The starting design is a 114-residue nanobody modelled against a DUF3572 domain-containing protein from unclassified Rhodospirillaceae, where it lies across a mostly helical surface.

Target sequence: MPFLHLPTKTQRDEAETLALNIASFLFSEDERLATFLGTTGIDGSDLKRTLATTDVQIGILEYLLSREDFLLEFCELNNIDPEYPKTAATILSGERPNW

Starting nanobody: QVQLQESGGGLVQAGGSLRLSCAASGSDISDDIAGWYRQAPGKQREFVAISNSEYGHEAGSVKGRFTISRDNAKNTVYLQMNSLEPEDTAVYYCNVLEDSTIYWGQGTQVTVSA

Numbering runs sequentially along each chain, with no antibody scheme. Every structure and every effect on binding described here is computed rather than measured.

The binder's Ile33 (CDR1), Ile50 (CDR2), Leu97 and Ile102 (both CDR3) gather around target Phe27. CDR2 also reaches target Leu20, Lys48, Leu51 and Ala52, while the binder's framework residues Tyr37, Phe47 and Trp104 rest along target Asn21, Ser24 and Ser28. Each variant is made from, and compared with, the parent sequence, meaning the best design so far.

## Variant 1: positions 33 and 102

For the variant with Ile33 to Trp and Ile102 to Arg, the interface is predicted to bind worse. Both isoleucines touch target Phe27 in the parent sequence, which is retained. A bulky ring and a charge may suit this nonpolar patch poorly, but the variant cannot be placed reliably, so its contacts are unknown.

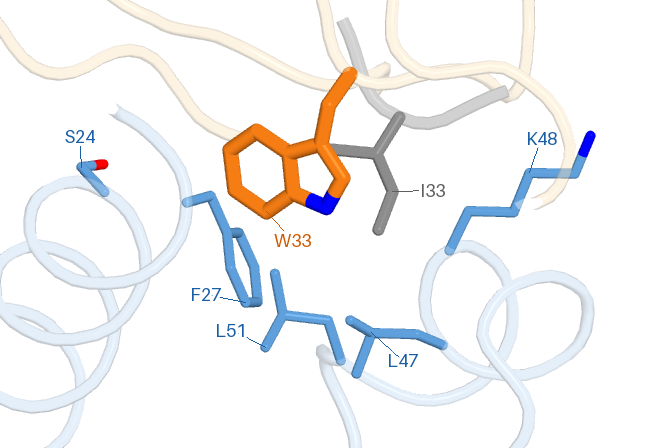
Ile33 to Trp near target Phe27, Leu47, Lys48 and Leu51, with the old side chain gray, the new one orange and target residues blue. Here and below, any dashes link polar atoms that lie close in one sampled model; the text goes by what most predictions agree on, which may be fewer bonds.

## Variant 2: position 55

Tyr55 to Ile probably improves binding, according to the prediction. This CDR2 tyrosine hydrogen-bonds to target Glu16 and lies against Leu20 and Ala52. Isoleucine gives up the bond, keeps both nonpolar partners and adds target Leu51, although binder Tyr37 loses its packing against target Ser24. A compact hydrocarbon apparently serves better here than the polar ring. The variant becomes the parent sequence.

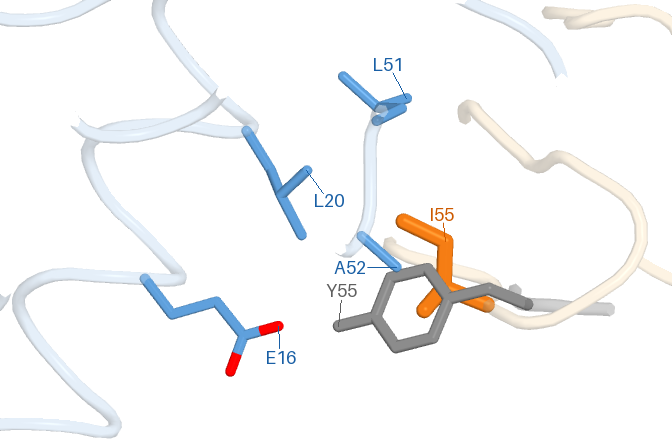
Tyr55 to Ile beside target Glu16, Leu20, Leu51 and Ala52.

## Variant 3: positions 33, 99 and 102

With Ile33 to Phe, Asp99 to Ile and Ile102 to Phe in place, predicted binding falls sharply. No dependable arrangement of the complex emerges. Asp99 in CDR3 only grazes target Ser45, so crowding by two new rings around target Phe27 is the likelier cause, though no edit is isolated. All three are dropped.

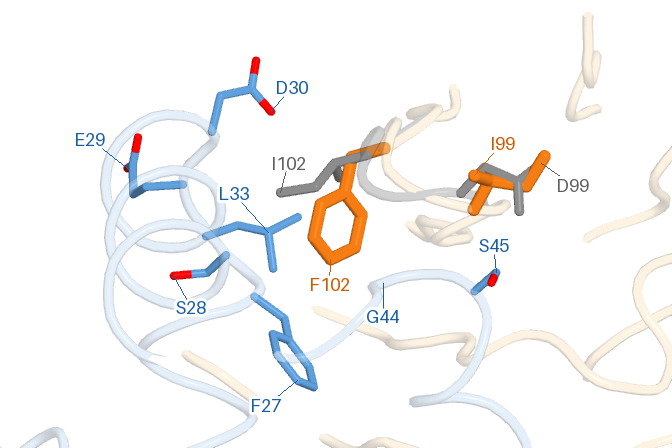
Ile102 to Phe and Asp99 to Ile, overlaid on the earlier design's pose, with target Phe27, Leu33 and Ser45.

## Variant 4: positions 50 and 52

The expected effect on affinity of Ile50 to Leu with Asn52 to Arg is detrimental. Ile50 sits against target Ser24 and Phe27, whereas leucine merely brushes Ser24 and Leu51. Arginine preserves the asparagine's hydrogen bond to the backbone of target Lys48 and adds packing there. CDR3 gains contacts too, but binder Ile55 loses target Leu20, Leu51 and Ala52, suggesting that CDR2 is less well seated. The parent sequence stands.

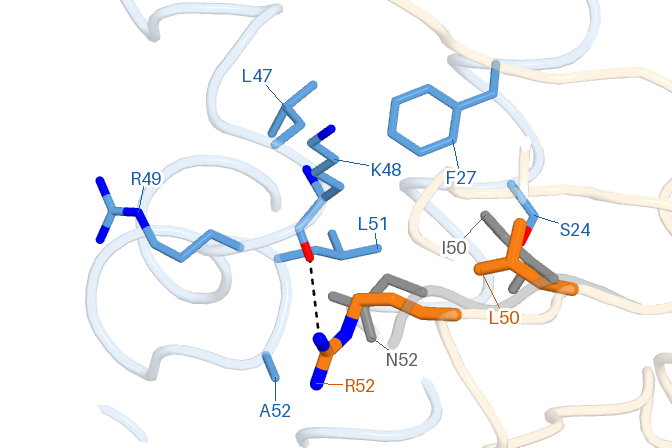
Asn52 to Arg and Ile50 to Leu with target Ser24, Phe27, Lys48 and Leu51.

## Variant 5: positions 56 and 57

For the variant with Gly56 to Thr and His57 to Asn, the modelled interface binds better. Asparagine keeps the histidine's hydrogen bond to target Asn21 and its contact with Leu20, while letting go of Thr17. Binder position 56 has no lasting partner before or after. The contacts do not explain the gain, though replacing glycine may stiffen CDR2. Both edits are carried forward.

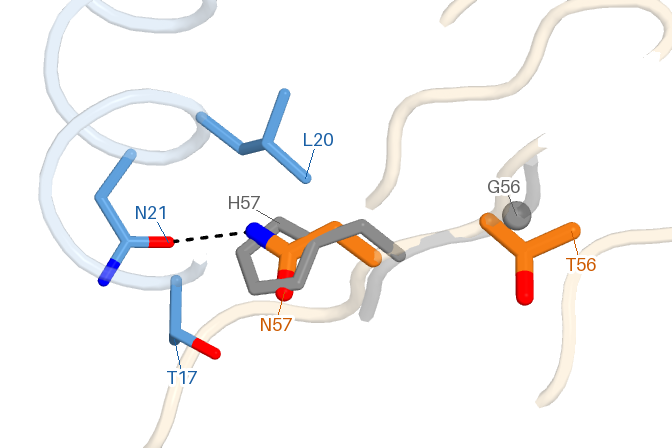
His57 to Asn and Gly56 to Thr near target Thr17, Leu20 and Asn21.

## Variant 6: positions 57 and 97

Asn57 to Thr with Leu97 to Phe is predicted to impair binding severely. Threonine stays against target Leu20 but loses the hydrogen bond to Asn21. Phenylalanine keeps the leucine's partners, target Phe27 and Leu47, and adds Leu33 and Gly44. The missing bond, an oversized ring or both could outweigh this wider contact. Neither edit is kept.

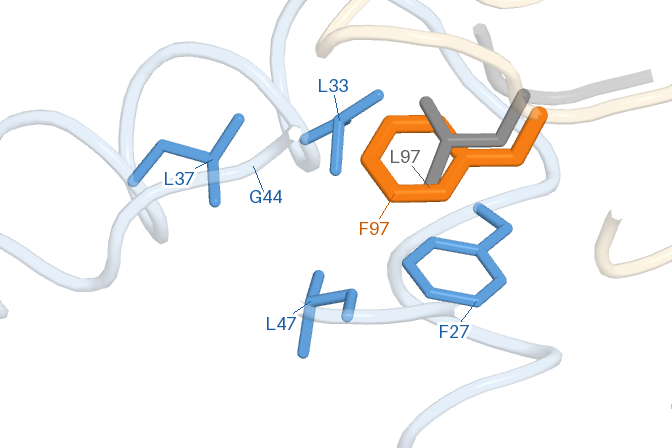
Leu97 to Phe among target Phe27, Leu33, Gly44 and Leu47.

## Variant 7: position 97

With Leu97 to Ile in place, computed binding stays about level. The side chain still meets target Phe27 and exchanges Leu47 for Leu33, while binder Ile102 picks up target Glu29. Trading one leucine neighbour for another appears to be an even exchange, and the parent sequence keeps Leu97.

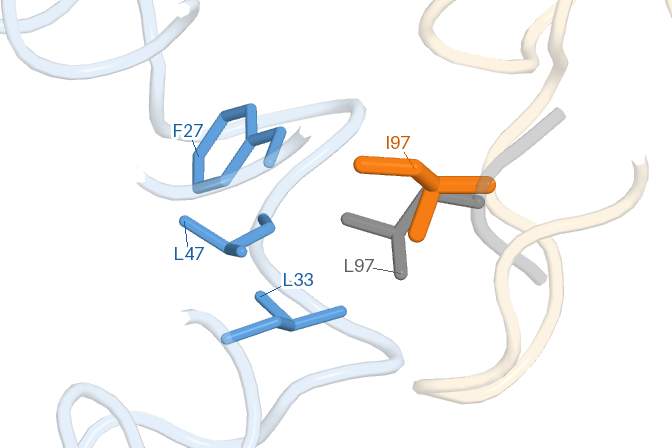
Leu97 to Ile with target Phe27, Leu33 and Leu47.

## Variant 8: position 101

Little or no effect on affinity is expected from Thr101 to Ser. This CDR3 threonine makes no persistent contact, and serine only skims target Leu33. Binder Leu97 and Ile102 gain contacts with target Leu33 and Glu29, respectively, without evident benefit. The methyl group seems dispensable, but the edit is not adopted.

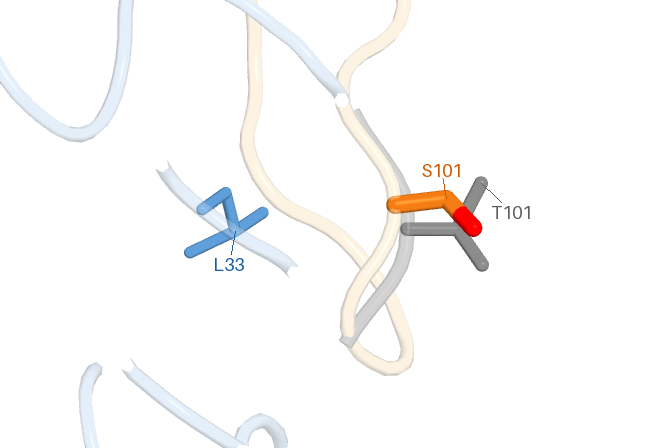
Thr101 to Ser near target Leu33.

## Variant 9: positions 32, 52 and 54

For the variant with Asp32 to Glu, Asn52 to Ala and Glu54 to Asp, the interface is predicted to bind better. In CDR1, Asp32 scarcely reaches target Lys48, but glutamate, one methylene longer, forms a salt bridge with it. The new alanine gives up the hydrogen bond to that lysine's backbone, and the shorter Asp54 leaves target Ala52. Binder Ile55 and Leu97 also shed some packing. The salt bridge plausibly repays these losses, although it is not tested alone. All three edits enter the parent sequence.

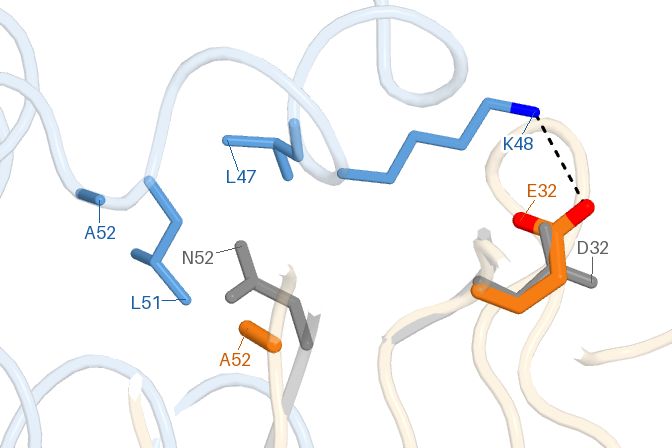
Asn52 to Ala and Asp32 to Glu around target Lys48 and Leu51.

## Variant 10: positions 54 and 97

Asp54 to Glu with Leu97 to Ile probably makes no real difference to modelled binding. Neither acid at position 54 holds a target contact here, which suggests that shortening it contributed little to the previous gain. Ile97 again touches target Phe27 and Leu33, while binder Ser100 loses its hydrogen bond to the backbone of target Gly44. The parent sequence is unchanged.

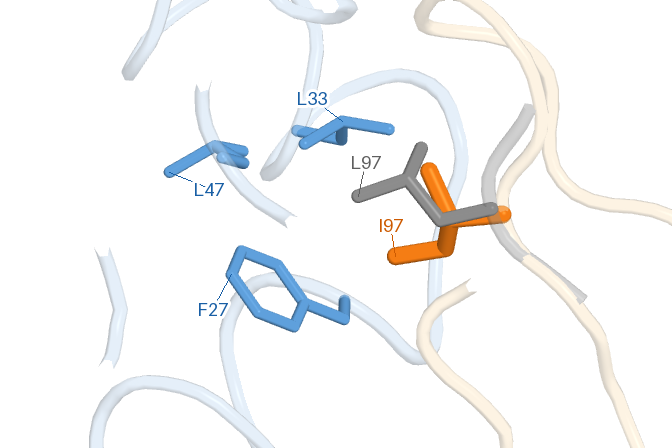
Leu97 to Ile beside target Phe27, Leu33 and Leu47.

## Variant 11: position 55

With Ile55 to Leu in place, predicted binding holds roughly steady. Both isomers lie against target Leu20 and Ala52, so this patch seems to accept a medium-sized aliphatic side chain wherever it branches. Ile55 stays.

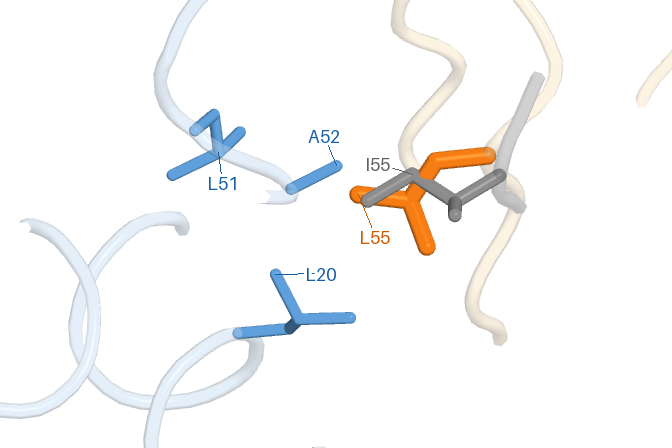
Ile55 to Leu with target Leu20, Leu51 and Ala52.

## Variant 12: positions 33 and 99

The computed effect on affinity of Ile33 to Thr with Asp99 to Tyr is strongly detrimental. Ile33 spans target Phe27, Leu47, Lys48 and Leu51, of which the smaller, more polar threonine retains only Phe27. Tyrosine settles against target Ser45, but binder Ser100 loses its bond to target Gly44. Lost hydrophobic coverage is a likely cause, though the tyrosine may share the blame. Both edits are discarded.

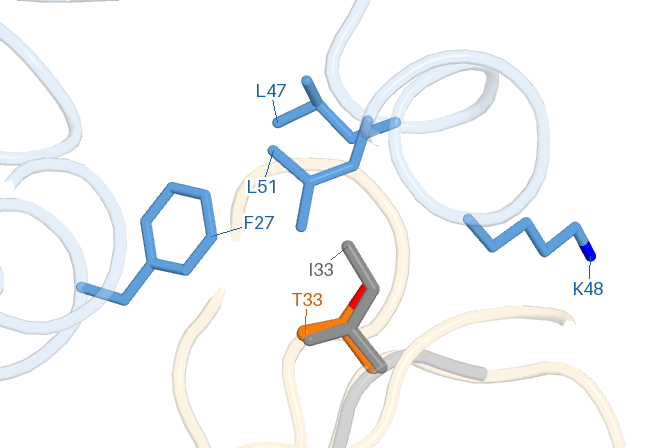
Ile33 to Thr facing target Phe27, Leu47, Lys48 and Leu51.

## Variant 13: positions 52 and 99

For the variant with binder Ala52 to His and Asp99 to Arg, the interface is expected to bind far worse. Where alanine only grazes target Leu51, histidine presses against Leu51 and Lys48 and bonds to the lysine's backbone. Arginine, like aspartate, hardly meets target Ser45. The framework gains contacts, while binder Asn57 loses target Leu20. These changes do not account for so large a drop, and the parent sequence is retained.

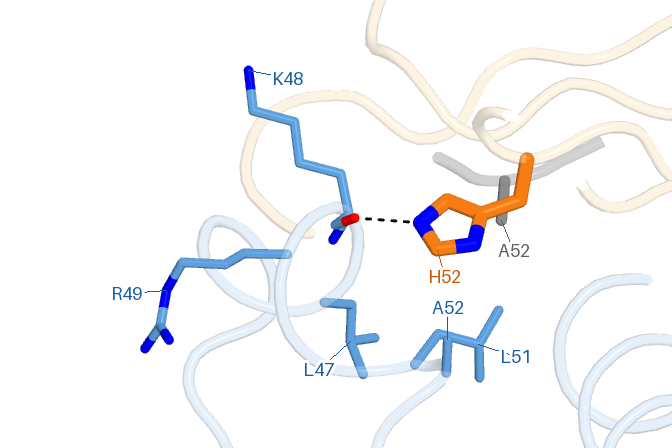
Binder Ala52 to His next to target Lys48 and Leu51.

## Variant 14: positions 55, 99 and 102

Together, Ile55 to Gln, Asp99 to Tyr and Ile102 to Trp are predicted to impair binding greatly. The variant's placement is too uncertain to assign contacts. Besides changing the lightly engaged position 99, it puts a polar amide where isoleucine met target Leu20 and Ala52, and a large ring where isoleucine met target Phe27 and Leu33. Either could spoil the fit. None of the edits is kept.

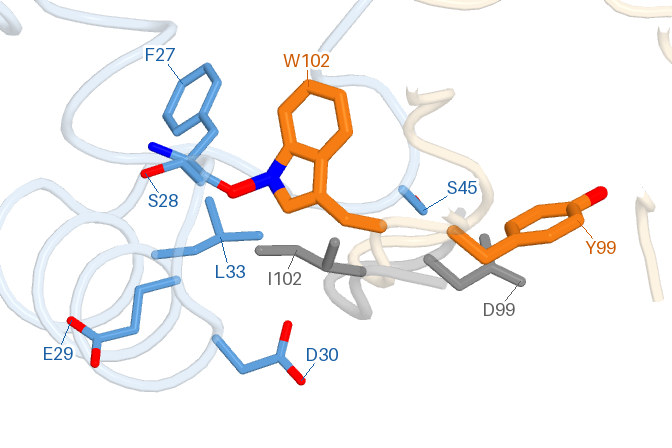
Ile102 to Trp and Asp99 to Tyr near target Phe27, Leu33 and Ser45.

## Variant 15: positions 50, 53 and 97

With Ile50 to Lys, Ser53 to Thr and Leu97 to Val in place, computed binding falls steeply. Again no trustworthy binding mode is found. In the parent sequence, which stands, Ile50 and Leu97 both touch target Phe27, while Ser53 only brushes target Lys48. Burying a charge beside that ring would probably be costly, and valine may be too short to reach it.

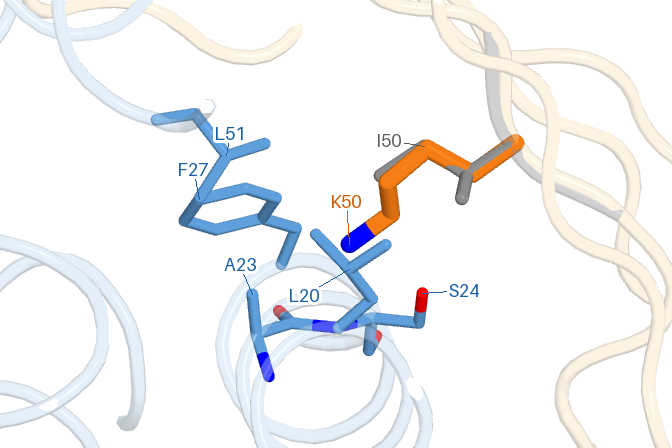
Ile50 to Lys, overlaid on the earlier design's pose, with target Leu20, Ser24, Phe27 and Leu51.

## Variant 16: positions 99 and 100

No appreciable effect on affinity is expected from Asp99 to Leu with Ser100 to Ala. Position 99 remains at the fringe of target Ser45. Alanine loses the serine's hydrogen bond to target Gly44 and lightly touches Leu33, Leu37 and Gly44, while binder Leu97 gains target Leu33. The bond may be worth little, or the nonpolar contacts may replace it. The edits are not carried forward.

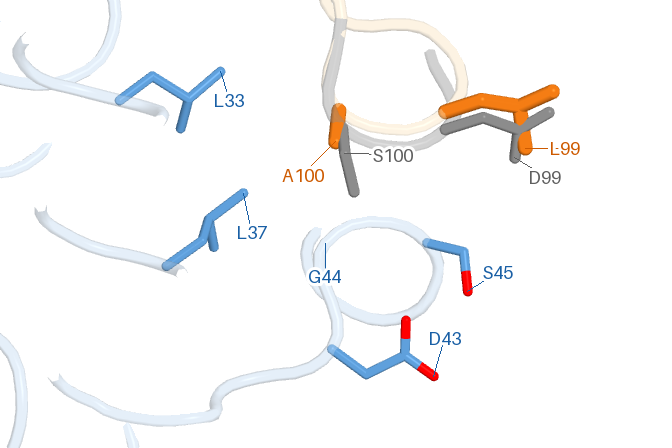
Ser100 to Ala and Asp99 to Leu with target Leu33, Leu37, Gly44 and Ser45.

## Variant 17: positions 53 and 58

For the variant with Ser53 to Ile and Glu58 to Tyr, the modelled interface binds better. Both CDR2 residues make only glancing contacts: Ile53 adds target Ala52 to the serine's Lys48, and Tyr58 approaches target Asn21, where glutamate had no stable partner. Binder Tyr37 and Ile55 regain packing against target Ser24 and Leu51, respectively, so the benefit may come indirectly through better seating. Both edits are adopted.

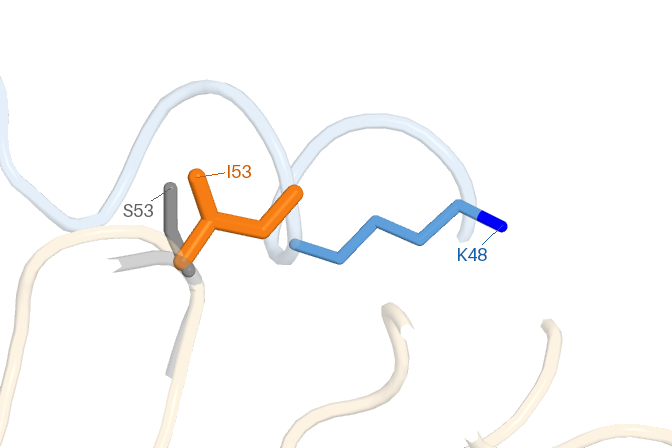
Ser53 to Ile beside target Lys48.

## The resulting design

Variant 17 is the best design overall, with a confidently modelled interface and predicted binding far better than at the start. It carries Asp32 to Glu, Asn52 to Ala, Ser53 to Ile, Glu54 to Asp, Tyr55 to Ile, Gly56 to Thr, His57 to Asn and Glu58 to Tyr.

Final nanobody: QVQLQESGGGLVQAGGSLRLSCAASGSDISDEIAGWYRQAPGKQREFVAISAIDITNYAGSVKGRFTISRDNAKNTVYLQMNSLEPEDTAVYYCNVLEDSTIYWGQGTQVTVSA

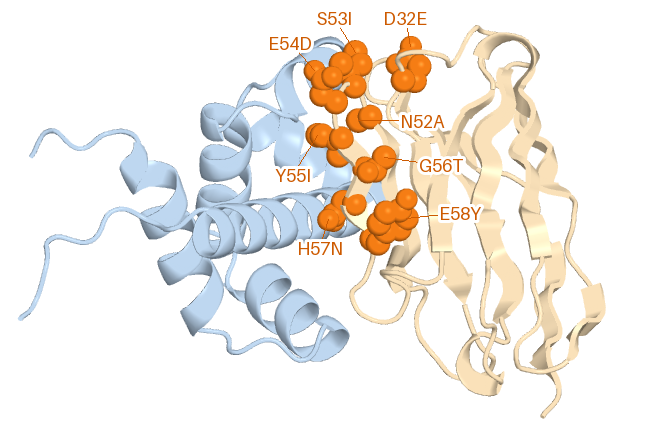
The whole final complex, with the target pale blue, the binder pale orange and side chains that differ from the start as orange spheres.

## What this target wants from a binder

The predictions favor medium-sized aliphatic side chains around target Phe27: isoleucine at binder positions 33, 50 and 102, and leucine or isoleucine at 97. The binder's Tyr37 and Asn95 support this core with hydrogen bonds to the target backbone, and its Gln44, Phe47 and Trp104 add packing, though none of these is varied.

The predicted gains come from around that core. They favor isoleucine or leucine at binder position 55 against target Leu20 and Ala52, asparagine at 57 bonded to target Asn21, and glutamate at 32 reaching target Lys48. The binder's Ala52, Ile53, Thr56 and Tyr58 also belong to favorable combinations, but, like Glu32 and Asn57, are never tested singly. Positions 54, 100 and 101 tolerate conservative edits, and 99 accepts leucine.

The predictions disfavor combinations that put aromatic bulk, charge or a small polar residue into the core, a polar amide at 55, or a large side chain at 52. Extra contacts alone are a poor guide, since several variants gain them and are still predicted to bind worse.